Biochemist: The target is an IF5A C-terminal domain-containing translation elongation protein from candidate division MSBL1: MGRESIKIKNLEVGDYVIVNEEPCQVTKKSTSSTDKEGKEKIYVEGLFDGQKRTFVKDMNDEVEAPLMERGCAQILAIIENNAQLIDLESYETFELTIPLDFRGELEEGDEIEYIQALGRKKISKKRG

The starting design is a 63-residue minibinder: SREERARKMLEILKKLARRMKREGKLTEEEILEIMETIQESDPELSEAEIREFMKELREVLRE

Predicted complex (target, then binder):
Amino acid sequence: MGRESIKIKNLEVGDYVIVNEEPCQVTKKSTSSTDKEGKEKIYVEGLFDGQKRTFVKDMNDEVEAPLMERGCAQILAIIENNAQLIDLESYETFELTIPLDFRGELEEGDEIEYIQALGRKKISKKRG
Amino acid sequence: SREERARKMLEILKKLARRMKREGKLTEEEILEIMETIQESDPELSEAEIREFMKELREVLRE
């Protein structure tokens, strides 16, 4: 659940796809000049594992796209590299590892934005 | 410094609780969940500090 089908021809840079059960963001889309069959090469980066992947599919083939959700949360505590968070709409509490990009920039009491895909969450932006 | 950190944490929690109360979402159950999260995250908080936090958050609930 939390996924839908999309045709390759409708996939654009910045869109999301599921590859090997990893939610990924499309970073590049290209067609081979030697390919007469309407094949497209899709470059992606995993949202949670950070891995760069590529795959080739016919432009009329379908792939799965994750349902993307966004939220805002406040940091209740930071222990080592983990933040204890509370969502500012639902007041559900949860724990996330602080991404390397944010290390040293977050403190208790700060508000952050996070994204969610396939039941997994990631801090995406510091709000203040 | 442990005492200063605990005081700052309480200030953060009280501000959050007041926000939740204004939205009609502060309950005893939410206070318990928040404190359980804090307790599991921070083993250096003493039992006395936990009781103080609970008392303060319950006072916000009753305001």
């Amino acid at each position: 659940m939390g996924r839908e089908s999309i045709k390759i021809k409708n996939l654009e840079v910045g869109d999301y796809v599921i590859v090997n059960e990893e939610p990924c963001q499309v970073t590049k889309k290209s067609t081979s000049s030697t390919d007469k069959e309407g094949k497209e090469k899709i470059y992606v980066e995993g949202l949670f594992d950070g891995q760069k992947r590529t795959f080739v599919k016919d432009m009329n083939d379908e792939v799965e796209a994750p349902l993307m959700e966004r939220g805002c949360a406040q940091i209740l505590a930071i222990i080592e590299n983990n933040a204890q968070l509370i969502d500012l709409e639902s007041y559900e509490t949860f724990e996330l590892t602080i991404p390397l990009d944010f290390r040293g920039e977050l403190e208790e009491g700060d508000e952050i934005e996070y994204i969610q895909a396939l039941g997994r969450k990631k801090i995406s932006k510091k709000r203040g | 410094s442990r005492e200063e950190r605990a005081r700052k944490m309480l200030e953060i929690l009280k501000k959050l609780a007041r926000r939740m109360k204004r939205e009609g979402k502060l309950t005893e159950e939410e206070i318990l969940e928040i404190m359980e999260t804090i307790q599991e995250s921070d083993p250096e908080l003493s039992e006395a500090e936990i009781r103080e936090f609970m008392k303060e958050l319950r006072e916000v609930l009753r305001e």

Where does it sit?

Structural biologist: Two helices and their connecting loop cover target strands bearing Leu76, Gln84, Ile86 and Tyr91, flanked by acidic loops. Residues numbered 74 and above belong to the target, the rest to the binder. All structures and outcomes here are computed, not measured.

Biochemist: What do Ile12Leu, Arg19Ile and Glu30Asp do?

Structural biologist: On helix 1, Ile12 meets Glu108 and Gly109, while Arg19 touches Leu88, hydrogen-bonds to Tyr91 and pairs with Glu111. Glu30, on helix 2, grazes Tyr91. The variant ranks lower, with no reliable placement. Losing arginine's charge may contribute.

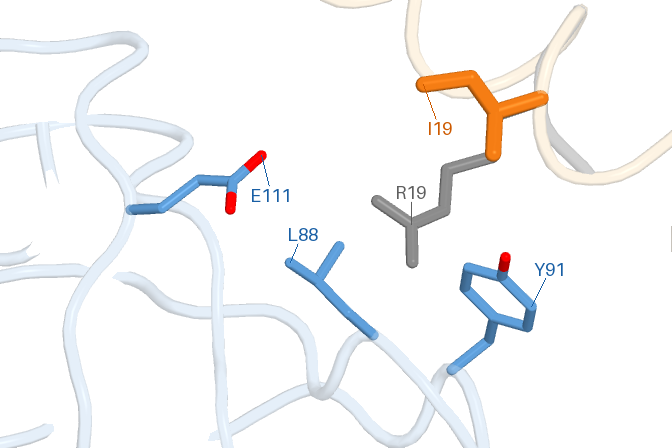
Arg19Ile overlaid on the parent's pose, with the old side chain gray, the new orange, and target Leu88, Tyr91 and Glu111 blue. These views use one predicted model apiece and draw its polar contacts as dashes; some don't hold up in repeat predictions, and the text doesn't count them.

Biochemist: And Arg19Val, Met20Val and Ser41Thr?

Structural biologist: Met20 joins Arg19 against Tyr91, and Ser41, on helix 2, meets Gln84. This is predicted to be very damaging. No dependable pose emerges; the valines may be too short to reach Tyr91.

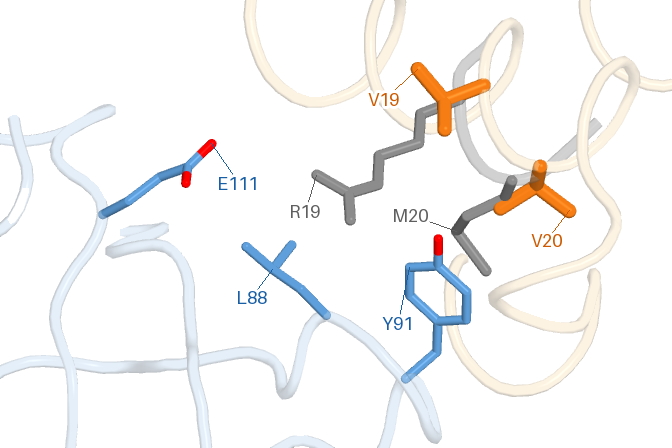
Arg19Val and Met20Val overlaid on the parent's pose, near target Leu88, Tyr91 and Glu111.

Biochemist: Arg5Pro with Arg19Gly?

Structural biologist: These arginines form salt bridges with Glu108 and Glu111, respectively. The trial ranks far lower, its pose uncertain. Both charges go, and proline and glycine probably destabilize helix 1.

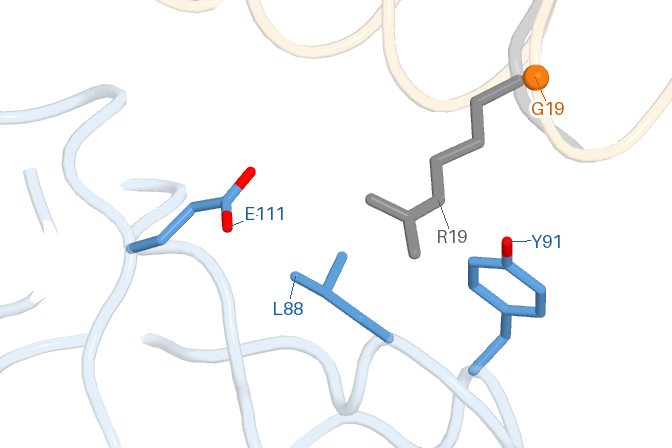
Arg19Gly overlaid on the parent's pose, near target Leu88, Tyr91 and Glu111.

Biochemist: How about Met9Phe, Lys25Arg and Ile38Met?

Structural biologist: Met9 brushes Leu76 and Ala77, and Ile38 rests on Leu76. The loop's Lys25 touches Tyr91 and hydrogen-bonds to Glu89's backbone. The set is predicted to impair binding. Without a trustworthy pose, the cause is unclear.

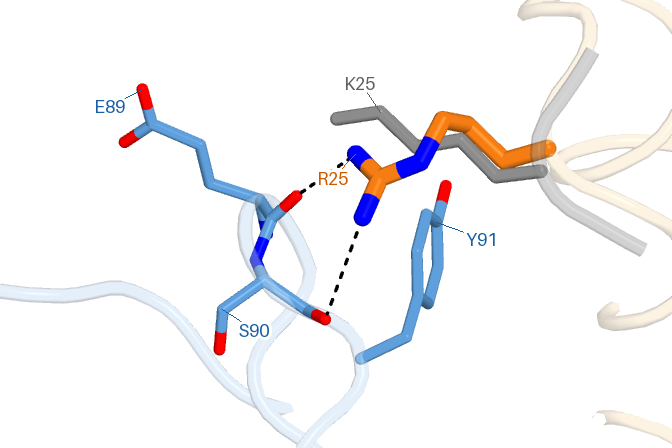
Lys25Arg beside target Glu89, Ser90 and Tyr91.

Biochemist: Met9Leu, Leu16Val and Thr37Gly?

Structural biologist: Met9 only skims the target, Leu16 covers Ile86 and Tyr91, and Thr37 meets Gln84 and hydrogen-bonds to Thr93. This ranks far higher and becomes the parent. Leu9 settles against Leu76, Val16 keeps both partners, and Gly37 makes little contact. Lys8, Ile12 and Leu13 gain contacts with Glu108, Gln74 and Leu76, respectively. Smaller side chains may let helix 1 seat more closely, though no mutation can be credited alone.

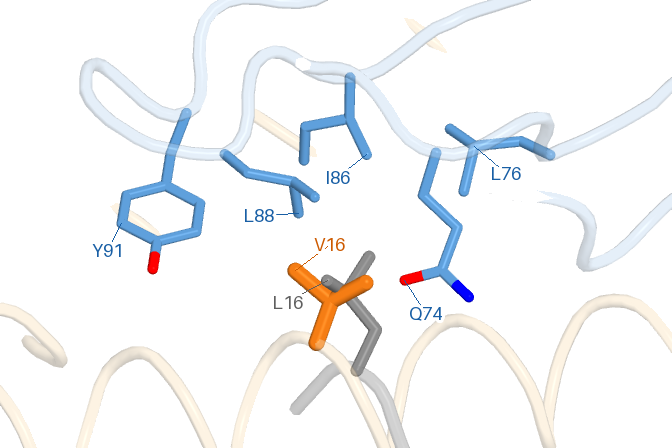
Leu16Val among target Gln74, Leu76, Ile86, Leu88 and Tyr91.

Biochemist: What about Val16Phe and Lys25Asn?

Structural biologist: Both old residues touch Tyr91, with Val16 also on Ile86 and Lys25 bonded to Glu89. Predicted binding is greatly impaired. Phe16 reaches further, to Gln74 and Leu88, and Asn25 hydrogen-bonds to Tyr91 instead of Glu89, but Arg19 loses Tyr91. The ring may crowd its neighbors.

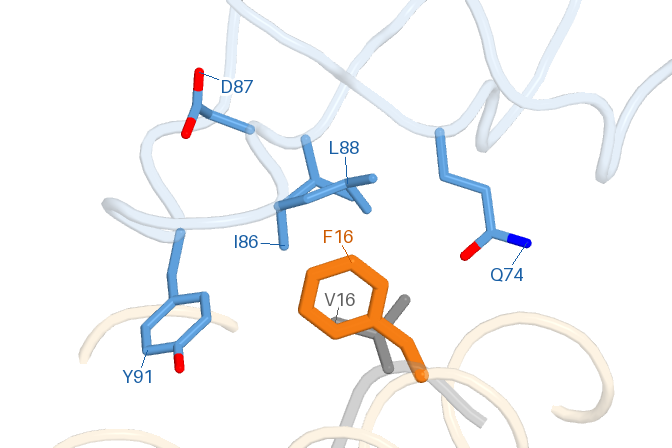
Val16Phe among target Gln74, Ile86, Leu88 and Tyr91.

Biochemist: Arg19Gly with Ser41Gln?

Structural biologist: In this parent, Arg19 hydrogen-bonds to Tyr91 and Leu88's backbone, and Ser41 to Glu95. The pair ranks far lower. Gln41 bonds to Phe94's backbone, but Gly19 has no lasting contact, which probably outweighs that gain.

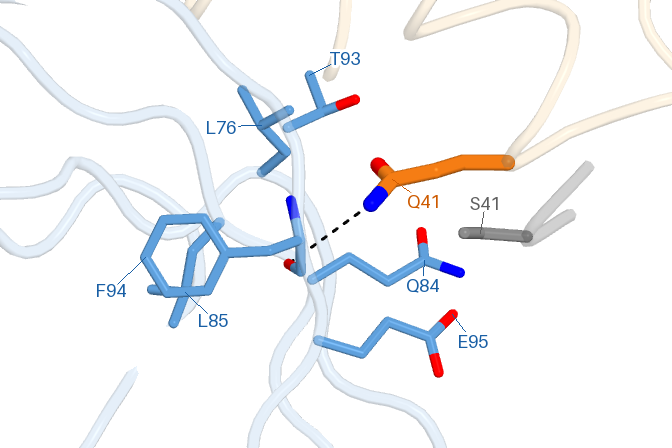
Ser41Gln near target Gln84, Thr93, Phe94 and Glu95.

Biochemist: And Leu9Ser with Glu23Lys?

Structural biologist: Leu9 lies against Leu76, and Glu23 hydrogen-bonds to Tyr91. The change is predicted to be damaging. Ser9 bonds to Leu76's backbone, Lys23 hardly reaches Tyr91, and Arg19 loses that ring. The new bond seemingly cannot replace hydrophobic packing and the hold on Tyr91.

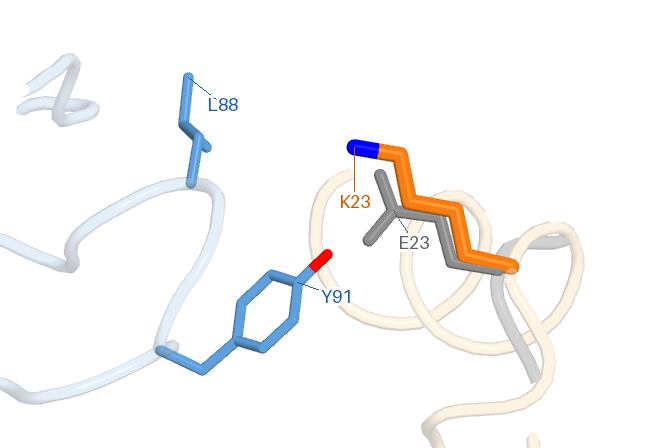
Glu23Lys beside target Leu88 and Tyr91.

Biochemist: Lys8His and Arg19Lys?

Structural biologist: Lys8 bonds to Glu108's backbone, while Arg19 lies along Leu88 and Tyr91. This ranks lower. His8 only grazes Glu108, and Lys19 keeps the hydrogen bonds without the packing, suggesting that shape matters alongside charge.

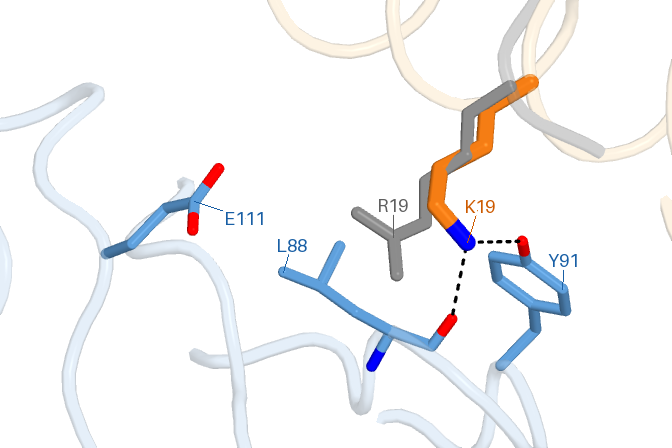
Arg19Lys near target Leu88, Tyr91 and Glu111.

Biochemist: What happens with Leu9Val, Glu23Asp and Ile38Arg?

Structural biologist: Leu9 and Ile38 share Leu76, and Glu23 engages Tyr91. They are predicted to be very damaging together. Arg38 keeps Leu76 and bonds to Gln84, but Val9 scarcely touches the target, and Asp23 retains only its hydrogen bond. The shorter side chains probably loosen the fit.

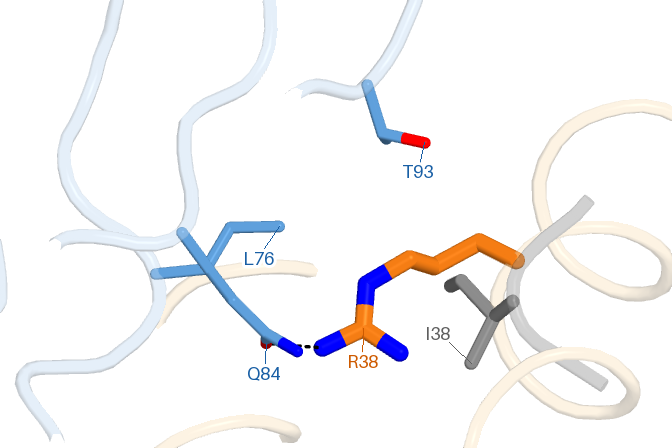
Ile38Arg near target Leu76, Gln84 and Thr93, with the parent overlaid on the new pose.

Biochemist: Lys15Gln with Ser41Leu?

Structural biologist: Lys15, on helix 1, skims Gln74; Ser41 contacts Gln84 and Glu95. The pair is predicted to improve binding and gives the new parent. Gln15 hydrogen-bonds to Gln74. Leu41 spreads across Gln84, Thr93 and Phe94, its backbone bonding to Gln84. Either gain could offset the loss of Leu13 and Ile38 packing against Leu76.

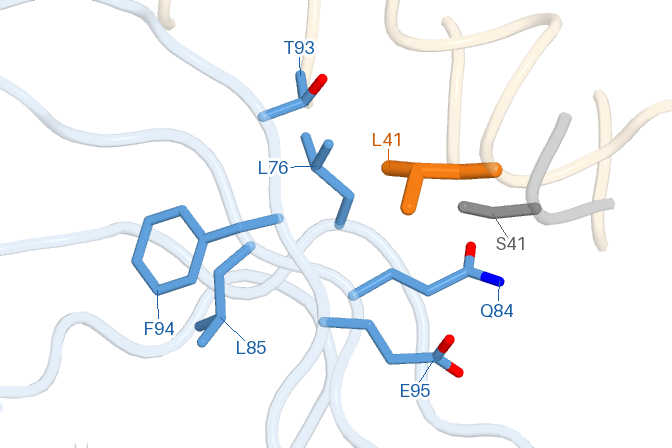
Ser41Leu near target Gln84, Thr93, Phe94 and Glu95.

Biochemist: Leu9Met, Glu23Ile and Leu41Tyr?

Structural biologist: Leu9 holds Leu76, Glu23 bonds to Tyr91, and Leu41 covers the Gln84 patch. The variant ranks far lower. Met9 and Ile23 make only glancing contacts, while Tyr41 gains Glu95 but loses Thr93 and the Gln84 bond. These losses plausibly add up.

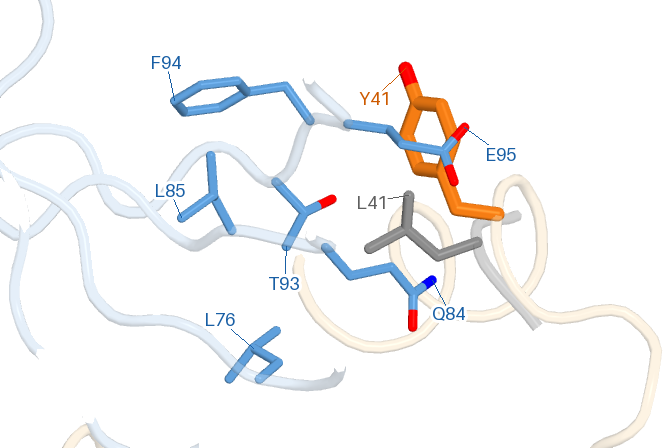
Leu41Tyr near target Gln84, Thr93, Phe94 and Glu95.

Biochemist: How do Lys8Asp and Leu9Gly fare?

Structural biologist: Lys8 now forms a salt bridge with Glu108, beside Leu9 on Leu76. The mutations are predicted to impair binding. Asp8 sits near Glu108, probably repelling it, and Gly9 has no side chain to cover Leu76.

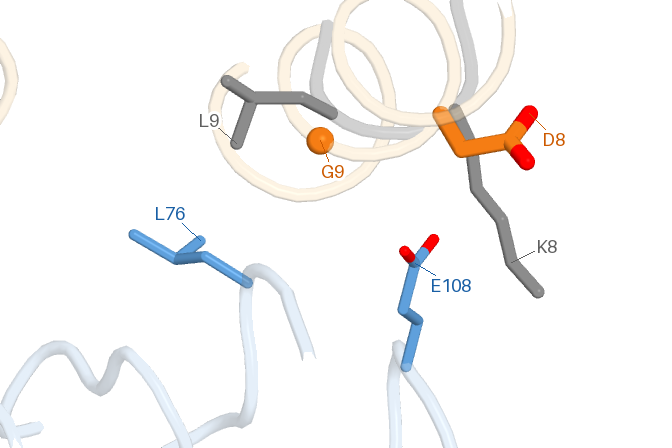
Lys8Asp and Leu9Gly beside target Leu76 and Glu108.

Biochemist: Arg19Leu with Leu41Ile?

Structural biologist: Arg19 rests on Leu88, and Leu41 spans Gln84, Thr93 and Phe94. This ranks far lower. Leu19 makes scant contact, and Ile41 trades Thr93 and Phe94 for Leu76. Hydrophobicity apparently cannot substitute for reach and shape.

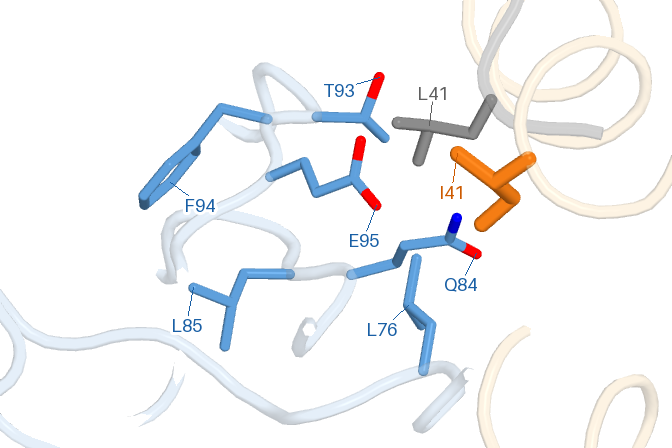
Leu41Ile among target Leu76, Gln84, Thr93 and Phe94.

Biochemist: And Ile12Ala with Leu41Ala?

Structural biologist: Ile12 nestles among Gln74, Leu76, Glu108 and Gly109, while Leu41 covers the Gln84 patch. Predicted binding suffers greatly, and no clear pose remains. Alanine probably leaves both spots underfilled.

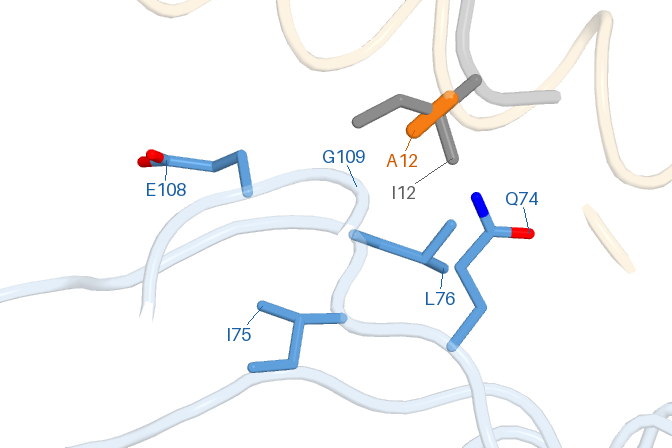
Ile12Ala near target Gln74, Leu76, Glu108 and Gly109.

Biochemist: Ile38Val, Met54Ile and Leu61Ala?

Structural biologist: Ile38 now just brushes Leu76 and Thr93; Met54 and Leu61, on helix 3, have no stable target contact. The set is predicted to be tolerated, ranking about level, and the parent stays. The replacements are similarly peripheral, which likely explains it.

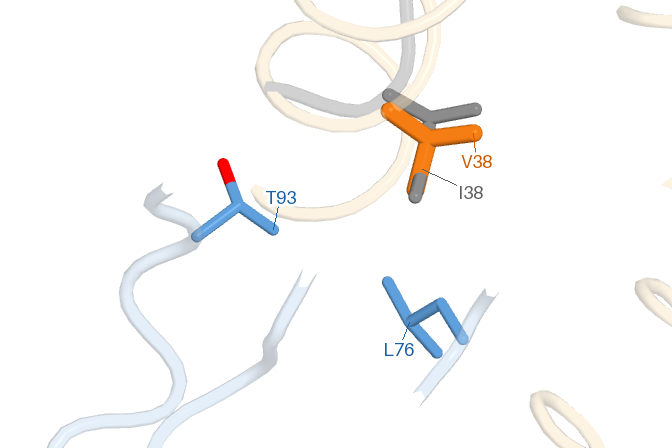
Ile38Val beside target Leu76 and Thr93.

Biochemist: What of Arg19Asn and Lys25Met?

Structural biologist: Arg19 touches Leu88, and Lys25 bonds to Glu89's backbone. The trial ranks far lower. Asn19 disengages, Met25 lies against Tyr91 without that bond, and Val16 and Glu23 lose their Tyr91 contacts. The old pair may steady this whole edge.

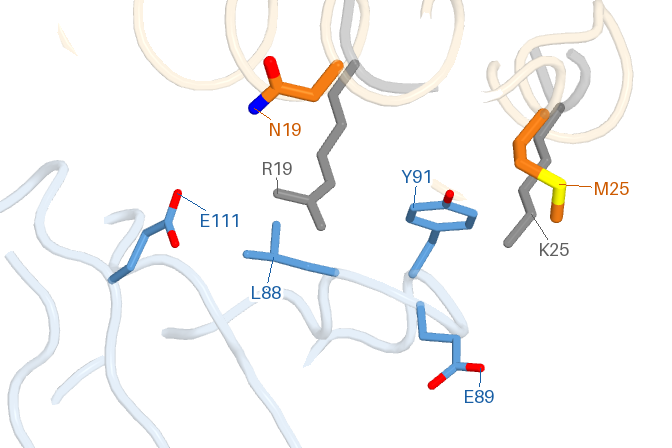
Arg19Asn and Lys25Met near target Leu88, Glu89 and Tyr91.

Biochemist: Leu9Met, Gly37Asn and Leu41Ser?

Structural biologist: The leucines cover Leu76 and the Gln84 patch, and Gly37 skims Thr93. This is predicted to be damaging. Asn37 hydrogen-bonds to Thr93, but Met9 and Ser41 touch only lightly, so lost packing probably dominates.

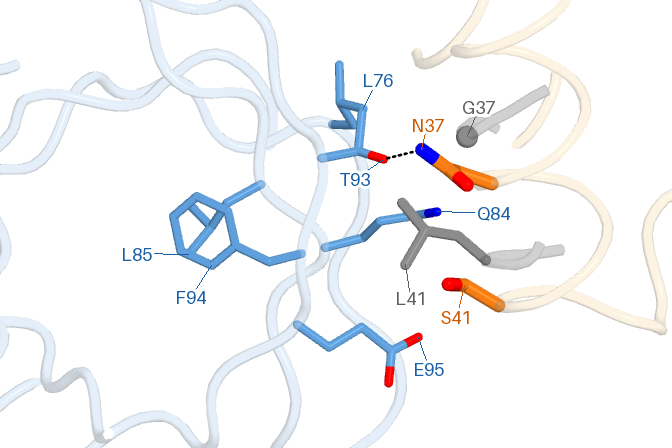
Leu41Ser and Gly37Asn near target Gln84, Thr93 and Glu95.

Biochemist: And Leu9Val, Ile12Val and Leu41Ile?

Structural biologist: Leu9 and Ile12 share Leu76, Ile12 extends to Glu108 and Gly109, and Leu41 to Phe94. The variant ranks lower. Both valines keep Leu76, but Val12 loses Glu108 and Gly109, and Ile41 loses Phe94 and the Gln84 bond. Even conservative swaps seem to spoil the fit.

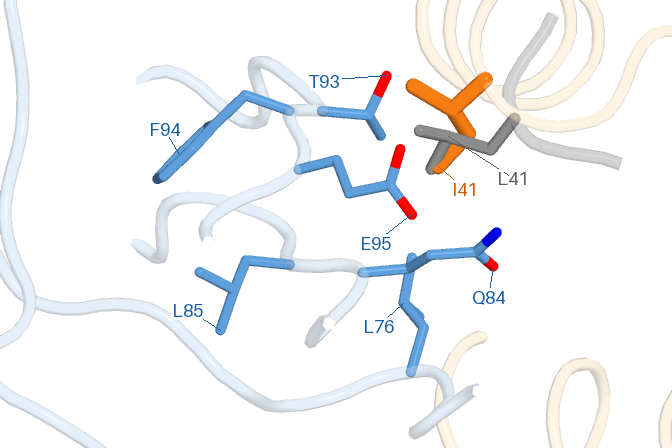
Leu41Ile beside target Gln84, Thr93 and Phe94.

Biochemist: Which design ranks highest overall?

Structural biologist: The one carrying Met9Leu, Lys15Gln, Leu16Val, Thr37Gly and Ser41Leu, which ranks far above the start and has a confidently predicted interface: SREERARKLLEILKQVARRMKREGKLTEEEILEIMEGIQELDPELSEAEIREFMKELREVLRE

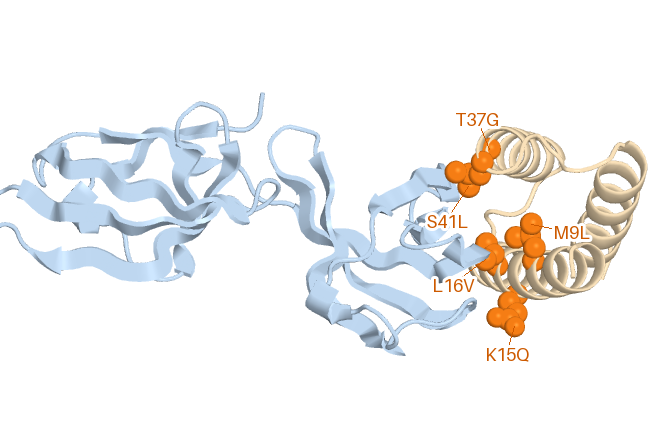
The final complex, with the target pale blue, the binder pale orange and side chains that differ from the start as orange spheres.

Biochemist: So what does this target want?

Structural biologist: Mutations came in groups, so individual roles are inferred. The predictions favor well-fitted aliphatic side chains on the target's strands: Leu9 and Ile12 around Leu76, a compact Val16 on Ile86 and Tyr91, and Leu41 across Gln84, Thr93 and Phe94, with tiny Gly37 nearby. Met20 and Ile34 add packing on Tyr91 and Ile86.

Around that core, they favor a positive Lys8 by Glu108, a long Arg19 by Leu88, and hydrogen bonds from Gln15 to Gln74, Glu23 to Tyr91 and Lys25 to Glu89's backbone. They disfavor aromatic bulk at 16 or 41, shortened side chains at 9, 12 or 41, an acid at 8, and every replacement tried for Arg19.